# Shaping a minibinder for the sulfur relay protein DsrH

Target, DsrH from Rheinheimera: MILYQCTGQSTAASPRLLSLITPHDALLFRQDGVYQLLTDQQWPTSKLFALQQDINDRQLPCPPKVQLLSDAEWVELCQKAQQVLLC

Starting 91-residue minibinder: SSFERFSRYFWRALIEEIIDSAFAVAPASSGSVKGKREVRIKYRENLDIETIDEVLEELKDYVSPSAYRRVRRRMYSLIEAFKEVMRRRSQ

Backbone model:
Amino acid sequence: MILYQCTGQSTAASPRLLSLITPHDALLFRQDGVYQLLTDQQWPTSKLFALQQDINDRQLPCPPKVQLLSDAEWVELCQKAQQVLLC
Amino acid sequence: SSFERFSRYFWRALIEEIIDSAFAVAPASSGSVKGKREVRIKYRENLDIETIDEVLEELKDYVSPSAYRRVRRRMYSLIEAFKEVMRRRSQ
């Protein structure tokens, strides 16, 4: 499993990058990246995460079909990943 | 070396997350956006565990005391979570 961390509002959506992501990989949205979860974008994996604190800080509604992570769960997810990449 | 690279990567991500959180809870303003950029530029090359206290002291100049206390608490919580993960891997 590769964990892709997305912190910008538009960087993860490129078709080329999305073609590299497998259904076994995970997407984690942090900082302003959480806004991407409010778009109509289809994702290549169902393993979608966002940091609870980043959602709370922006006063956003809970995104559909996304697991919100505590900070401790974020550390655990990063440690379990074979590789962590920015997107 | 992959574990060492993960540790360095995670510390950078943690500090960047704390800086974002500090400015995200403040009211939006041009001063808030500028302050966030200035802190990120100042520490861009030296984001590691040894600079954490410097980052926290710098943040005091940009955010309210209540925002500062919240992000300081979050920083220590993340550090403790990281130490627990490291402790389990070393057994």

The site pairs a hydrophobic patch around target W74 and V75 with a polar region containing target R30, Q31, D54, D57 and R58. Binder helix 1 spans both, while helix 4 crosses the patch and reaches target D71 and E76. Residues belong to the binder unless marked as the target's.

All structures and outcomes here come from computed predictions of the interface, not from measured affinities. Each round alters the current lead, initially the starting design.

## Round 1: L14R, E17R, R89K

E17 forms a salt bridge with target R30, while L14 and R89 graze the surface. What do basic replacements do?

Computed binding goes down, and the start stays the lead. No reliable complex emerges, but R17 may repel target R30.

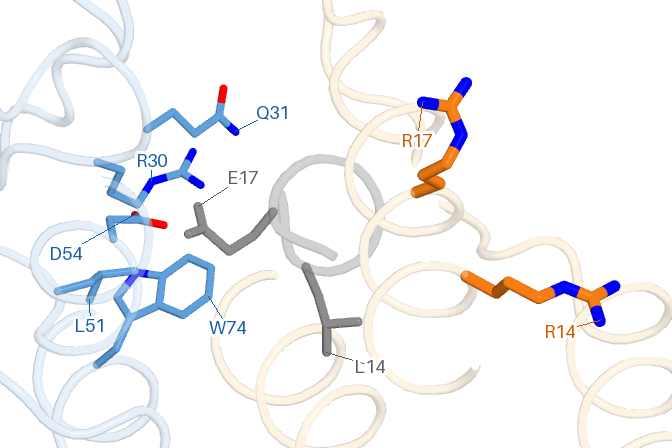
E17R and L14R overlaid on the earlier pose near target R30 and W74, with old side chains gray, new ones orange and target residues blue. These views use one predicted model apiece and draw its polar contacts as dashes; the discussion ignores those that don't recur across predictions.

## Round 2: F10L, R74S

F10 rests against target W74 and V75, and R74 pairs with target D71. Can smaller residues serve?

The pair is predicted to weaken binding greatly and is dropped. The pose is uncertain, though lost aromatic surface or lost charge could be responsible.

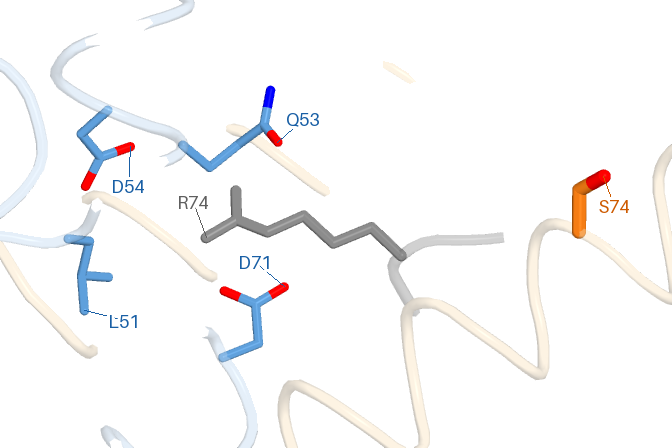
R74S overlaid on the earlier pose beside target Q53 and D71.

## Round 3: A13E, S21R, V85R

A13 contacts target W74, S21 hydrogen-bonds to target D57, and V85 meets target V75, E76 and Q79. What if all become charged?

Computed binding falls sharply, so none is kept. The binder cannot be placed reliably, perhaps because charges beside the hydrophobic patch are costly to bury.

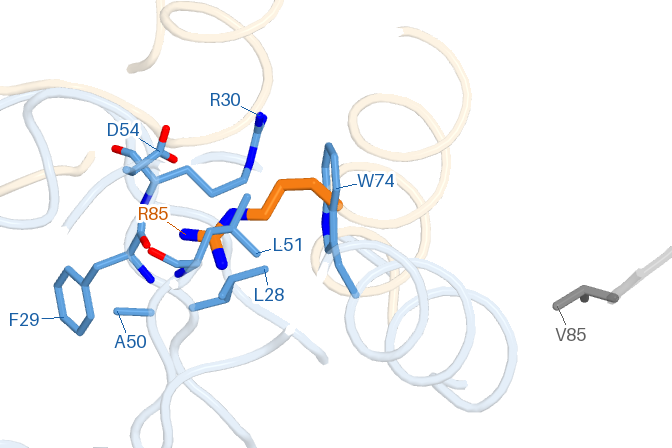
V85R overlaid on the earlier pose, with target R30, L51 and W74 drawn.

## Round 4: E17D, V25S, R74M

E17 and R74 pair with target R30 and D71 respectively, and V25 brushes target D57. How does replacing them together fare?

This variant is expected to be a much weaker binder and is discarded. Its contacts are unclear, but aspartate has less reach and methionine cannot form a salt bridge.

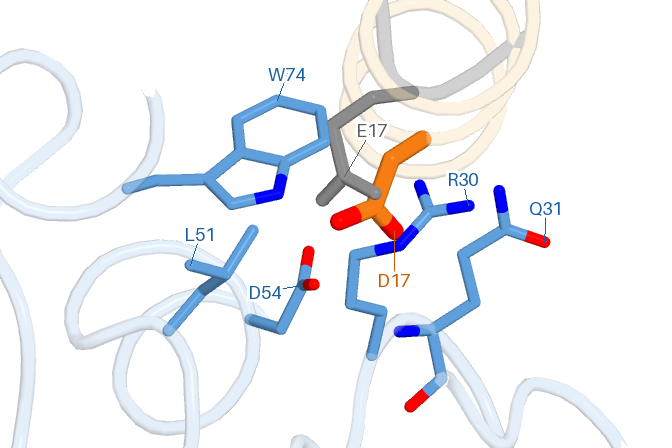
E17D overlaid on the earlier pose near target R30 and D54.

## Round 5: A13F, A81Q

A13 sits against target W74, and A81 against target A72 and V75. What does added bulk do?

Computed binding drops steeply, leaving the lead unchanged. With no dependable pose, crowding at either site is only a guess.

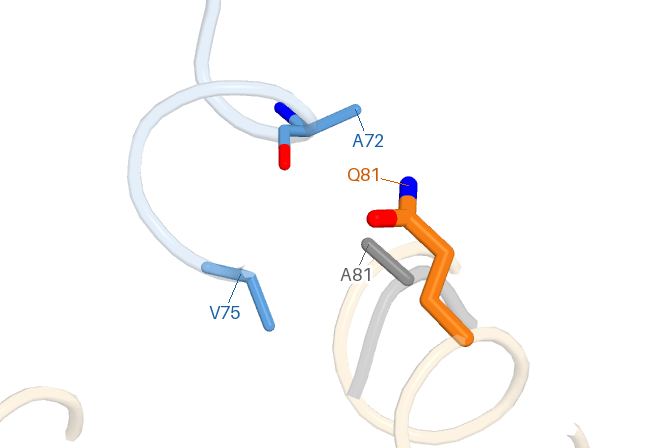
A81Q overlaid on the earlier pose beside target A72 and V75.

## Round 6: Y9L, R74Q

Y9 leans on target V84, and R74 meets target Q53 and D71. Can leucine and glutamine stand in?

They are predicted to weaken binding severely and are rejected. No clear pose results. Loss of R74's charge is a recurring suspect, though it is not isolated.

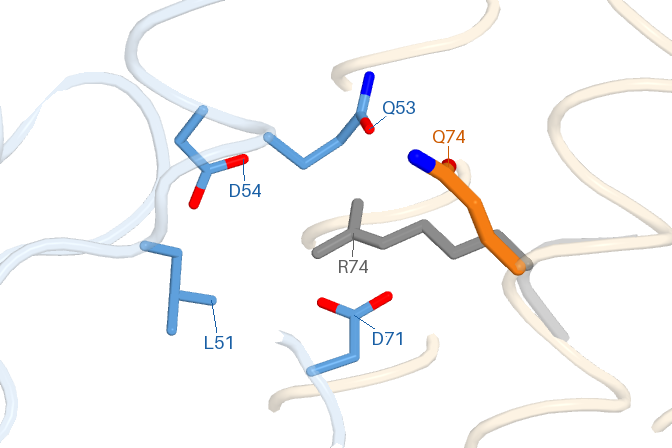
R74Q overlaid on the earlier pose near target Q53 and D71.

## Round 7: L14I, E16L

On helix 1, L14 skims target W74 and E16 skims target Q31. Do substitutions here matter?

Computed binding goes far down, and the start remains the lead. The new pose is unreliable, and the light original contacts do not explain the loss.

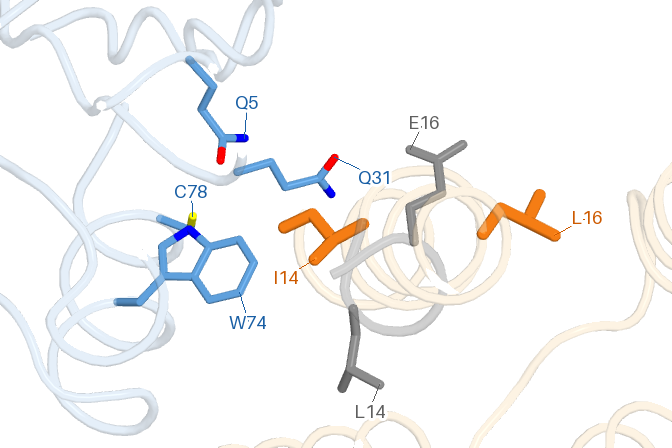
L14I and E16L with target Q31 and W74.

## Round 8: E17Q, M86V

E17 pairs with target R30 but lies near acidic target D54, while M86 has no lasting contact. What follows when the charge goes?

Computed binding goes up, making this the current lead. Q17 hydrogen-bonds to target R30, Q31 and D54 and still rests on target W74. An amide both donates and accepts hydrogen bonds, so it probably turns repulsion into attraction, although M86V may contribute.

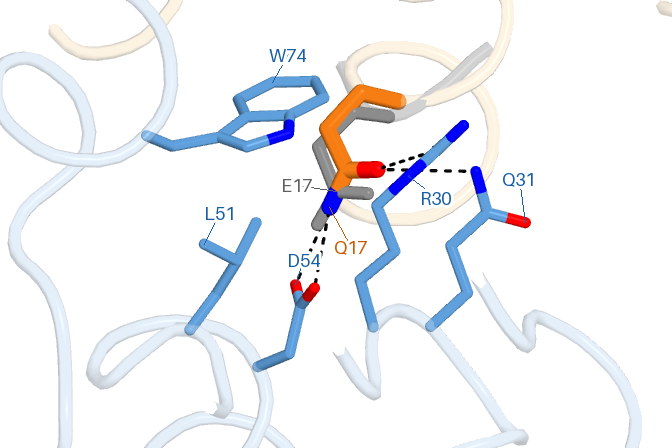
E17Q among target R30, Q31, D54 and W74.

## Round 9: Y9N, R89L

Y9 now hydrogen-bonds to target Q5 as well as touching target V84, and R89 grazes target Q79. How do asparagine and leucine compare?

Computed binding is about level, so the lead stands. N9 makes no steady contact, while L89 settles against target Q79. The effects may cancel, or both may be small.

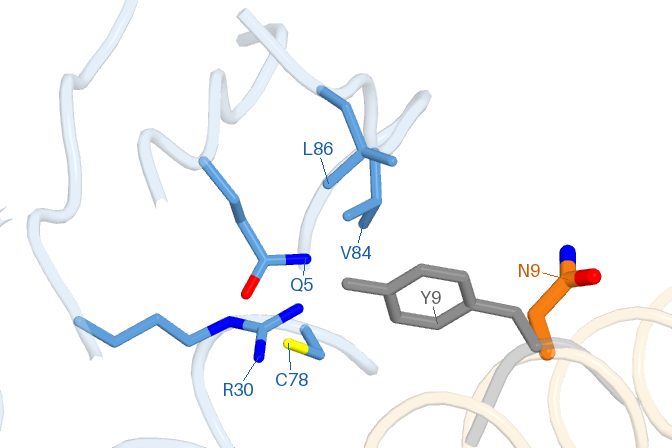
Y9N with target Q5 and V84.

## Round 10: A24L, A26I, R89L

A24 lightly touches target D57 and R58, loop residue A26 has no steady partner, and R89 skims target Q79. What do large hydrophobic residues bring?

The combination is expected to be a far weaker binder and is set aside. Both leucines make fuller contact with those neighbors, so the contacts do not explain it. I26 remains unengaged and might disturb its loop.

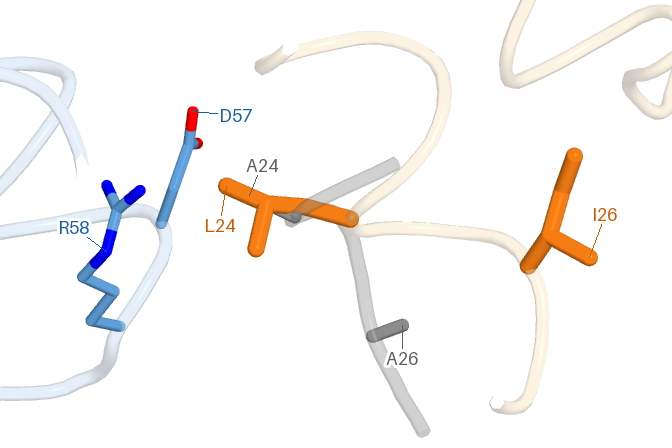
A24L and A26I with target D57 and R58.

## Round 11: Y9M, A24L, R74N

Y9 contacts target Q5 and V84, A24 brushes target D57 and R58, and R74 now bridges target D54 and D71. What happens when all are replaced?

Computed binding plunges, and the lead is retained. No trustworthy pose remains, possibly because asparagine cannot supply R74's salt bridges.

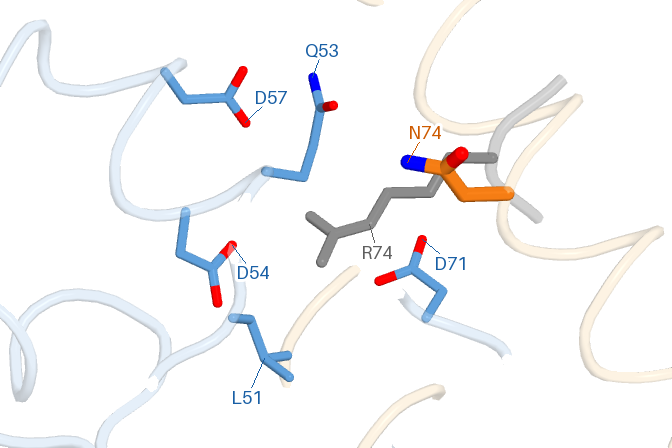
R74N overlaid on the earlier pose near target D54 and D71.

## Round 12: Q17N, F82L

Q17 bonds to target R30, Q31 and D54, while F82 just reaches target V75. Will smaller relatives do the same jobs?

The pair is predicted to weaken binding greatly and is not kept. Placement is uncertain, but the shorter amide may fall short of glutamine's partners.

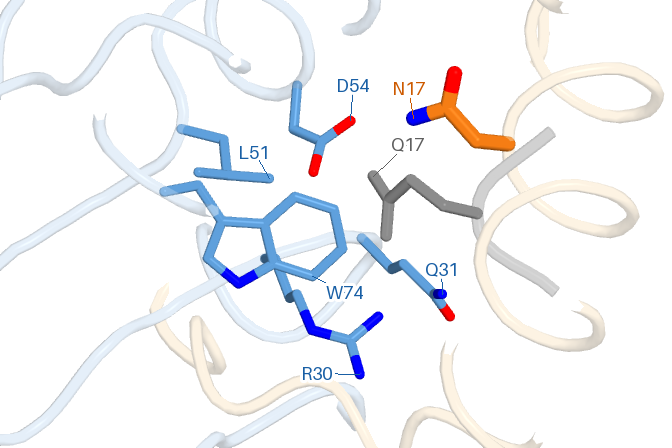
Q17N overlaid on the earlier pose near target R30, Q31 and D54.

## Round 13: F6N, V85A, R88L

F6 lies against target C78 and Q79, V85 also meets target Q79, and R88 pairs with target E76. How does this end of the interface respond?

Computed binding goes down sharply, so the lead holds. N6 and L88 lose steady contact, and A85 only grazes the target. Lost packing and the missing salt bridge are both plausible causes.

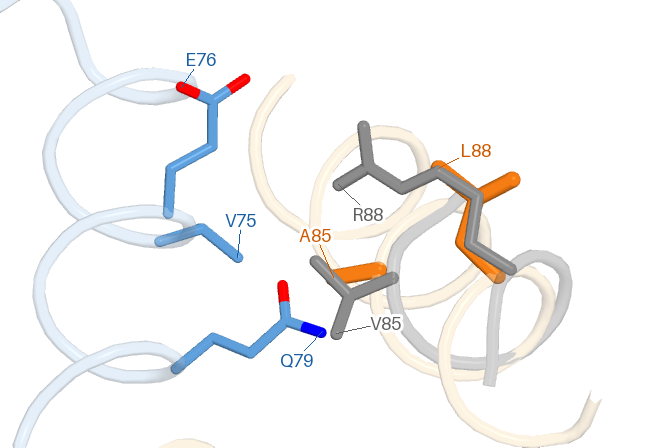
V85A and R88L with target V75, E76 and Q79.

## Round 14: L14A, A24L, M75A

L14 and M75 lack steady target contacts, and A24 skims target D57 and R58. What if the first two shrink while the third grows?

This is expected to be a stronger binder and becomes the current lead. L24 nestles against target D57 and R58, F10 gains contact with target W74, and Q17 with target L51, although S21 loses its hydrogen bond. Since A24L also appears in variants with weaker predicted binding, its company probably matters: the alanines may let the helices settle.

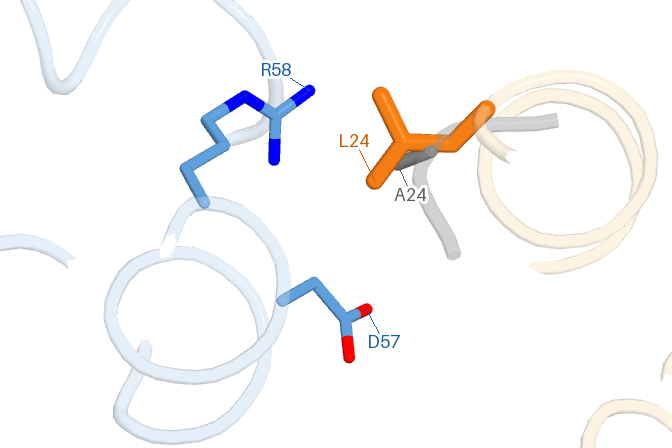
A24L beside target D57 and R58.

## Round 15: S2H, K34R, R89L

S2 and K34 have no persistent target partners, and R89 brushes target Q79. What comes of changing these outlying positions?

The substitutions are predicted to strengthen binding and are carried forward. H2 hydrogen-bonds to the backbone of target Q79, L89 rests against that same residue, and F6 gains target V75. R34 stays unengaged. Fuller coverage around target Q79 is a likely explanation.

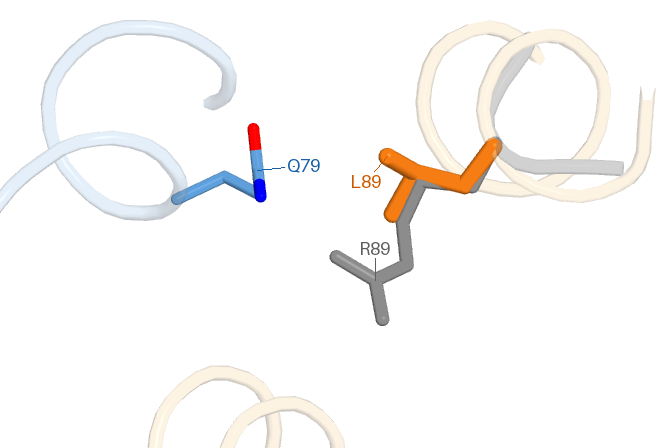
R89L beside target Q79.

## Round 16: R5N, K83R

Neither R5 on helix 1 nor K83 on helix 4 steadily touches the target. Does replacing them register?

Computed binding is essentially unchanged, and the lead stays. The new residues also lack steady contacts, which fits.

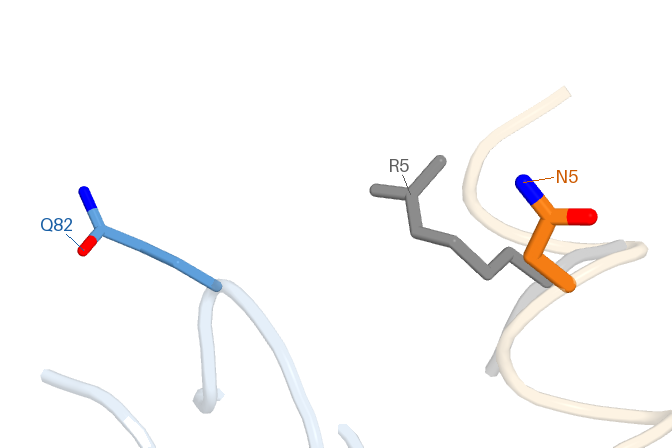
R5N with target Q82.

## Round 17: Y9N, R40L

In the current lead, neither Y9 nor helix 2's R40 holds a lasting target contact. How does Y9N fare in this company?

Computed binding rises, giving a new lead. N9 now lies against target V84, while L40 has no steady partner. The regained contact may help, but an indirect effect of R40L is also possible.

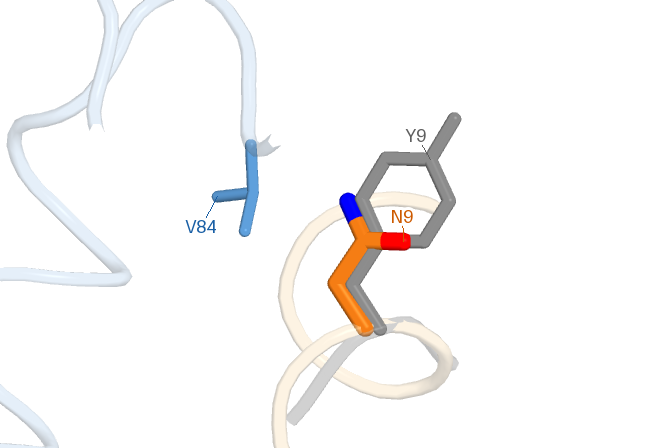
Y9N beside target V84.

## Round 18: A28R, E54R

Loop residue A28 and helix 3's E54 make no steady target contact. What does extra positive charge do?

Predicted binding stays about the same, and neither substitution is kept. The arginines do not engage the target, probably leaving them little influence.

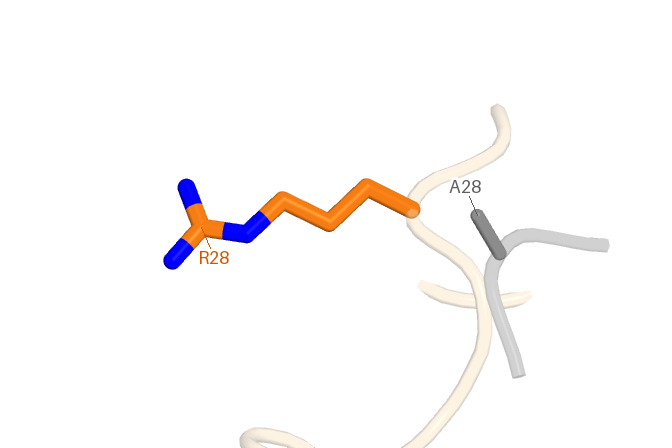
A28R, with no target residue near enough to draw.

## The resulting design

The best design overall comes from round 17 and is expected to be a much stronger binder than the start. It carries S2H, Y9N, L14A, E17Q, A24L, K34R, R40L, M75A, M86V and R89L.

Final sequence: SHFERFSRNFWRAAIEQIIDSAFLVAPASSGSVRGKREVLIKYRENLDIETIDEVLEELKDYVSPSAYRRVRRRAYSLIEAFKEVVRRLSQ

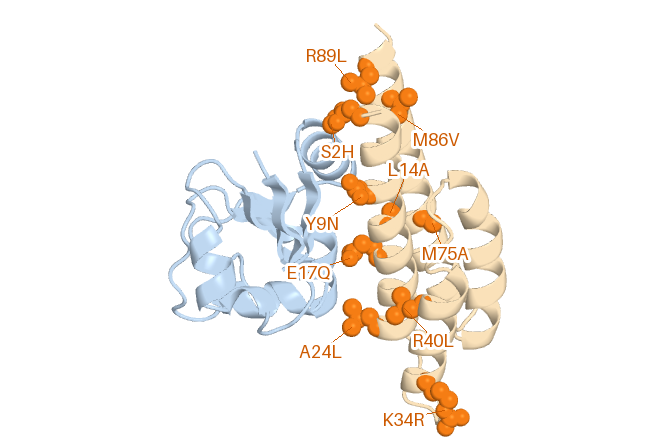
The final complex, with the target pale blue, the binder pale orange and side chains that differ from the start as orange spheres.

## What DsrH wants from a binder

Because the substitutions come in groups, preferences at single positions are inferences. The predictions favor glutamine at 17, neutral and long enough to link target R30, Q31 and D54. They favor hydrophobic cover over target W74 and V75 from F6, F10, L78 and V85, with small alanines at 13 and 81. Arginines at 74 and 88 complement target D71 and E76.

At the edges, the favored design places H2 and L89 against target Q79, L24 against target D57 and N9 against target V84, though the last three appear to depend on their company. The predictions argue against removing the charge at 74, shortening or charging residue 17, adding bulk or charge at 13, and stripping nonpolar surface from the hydrophobic patch.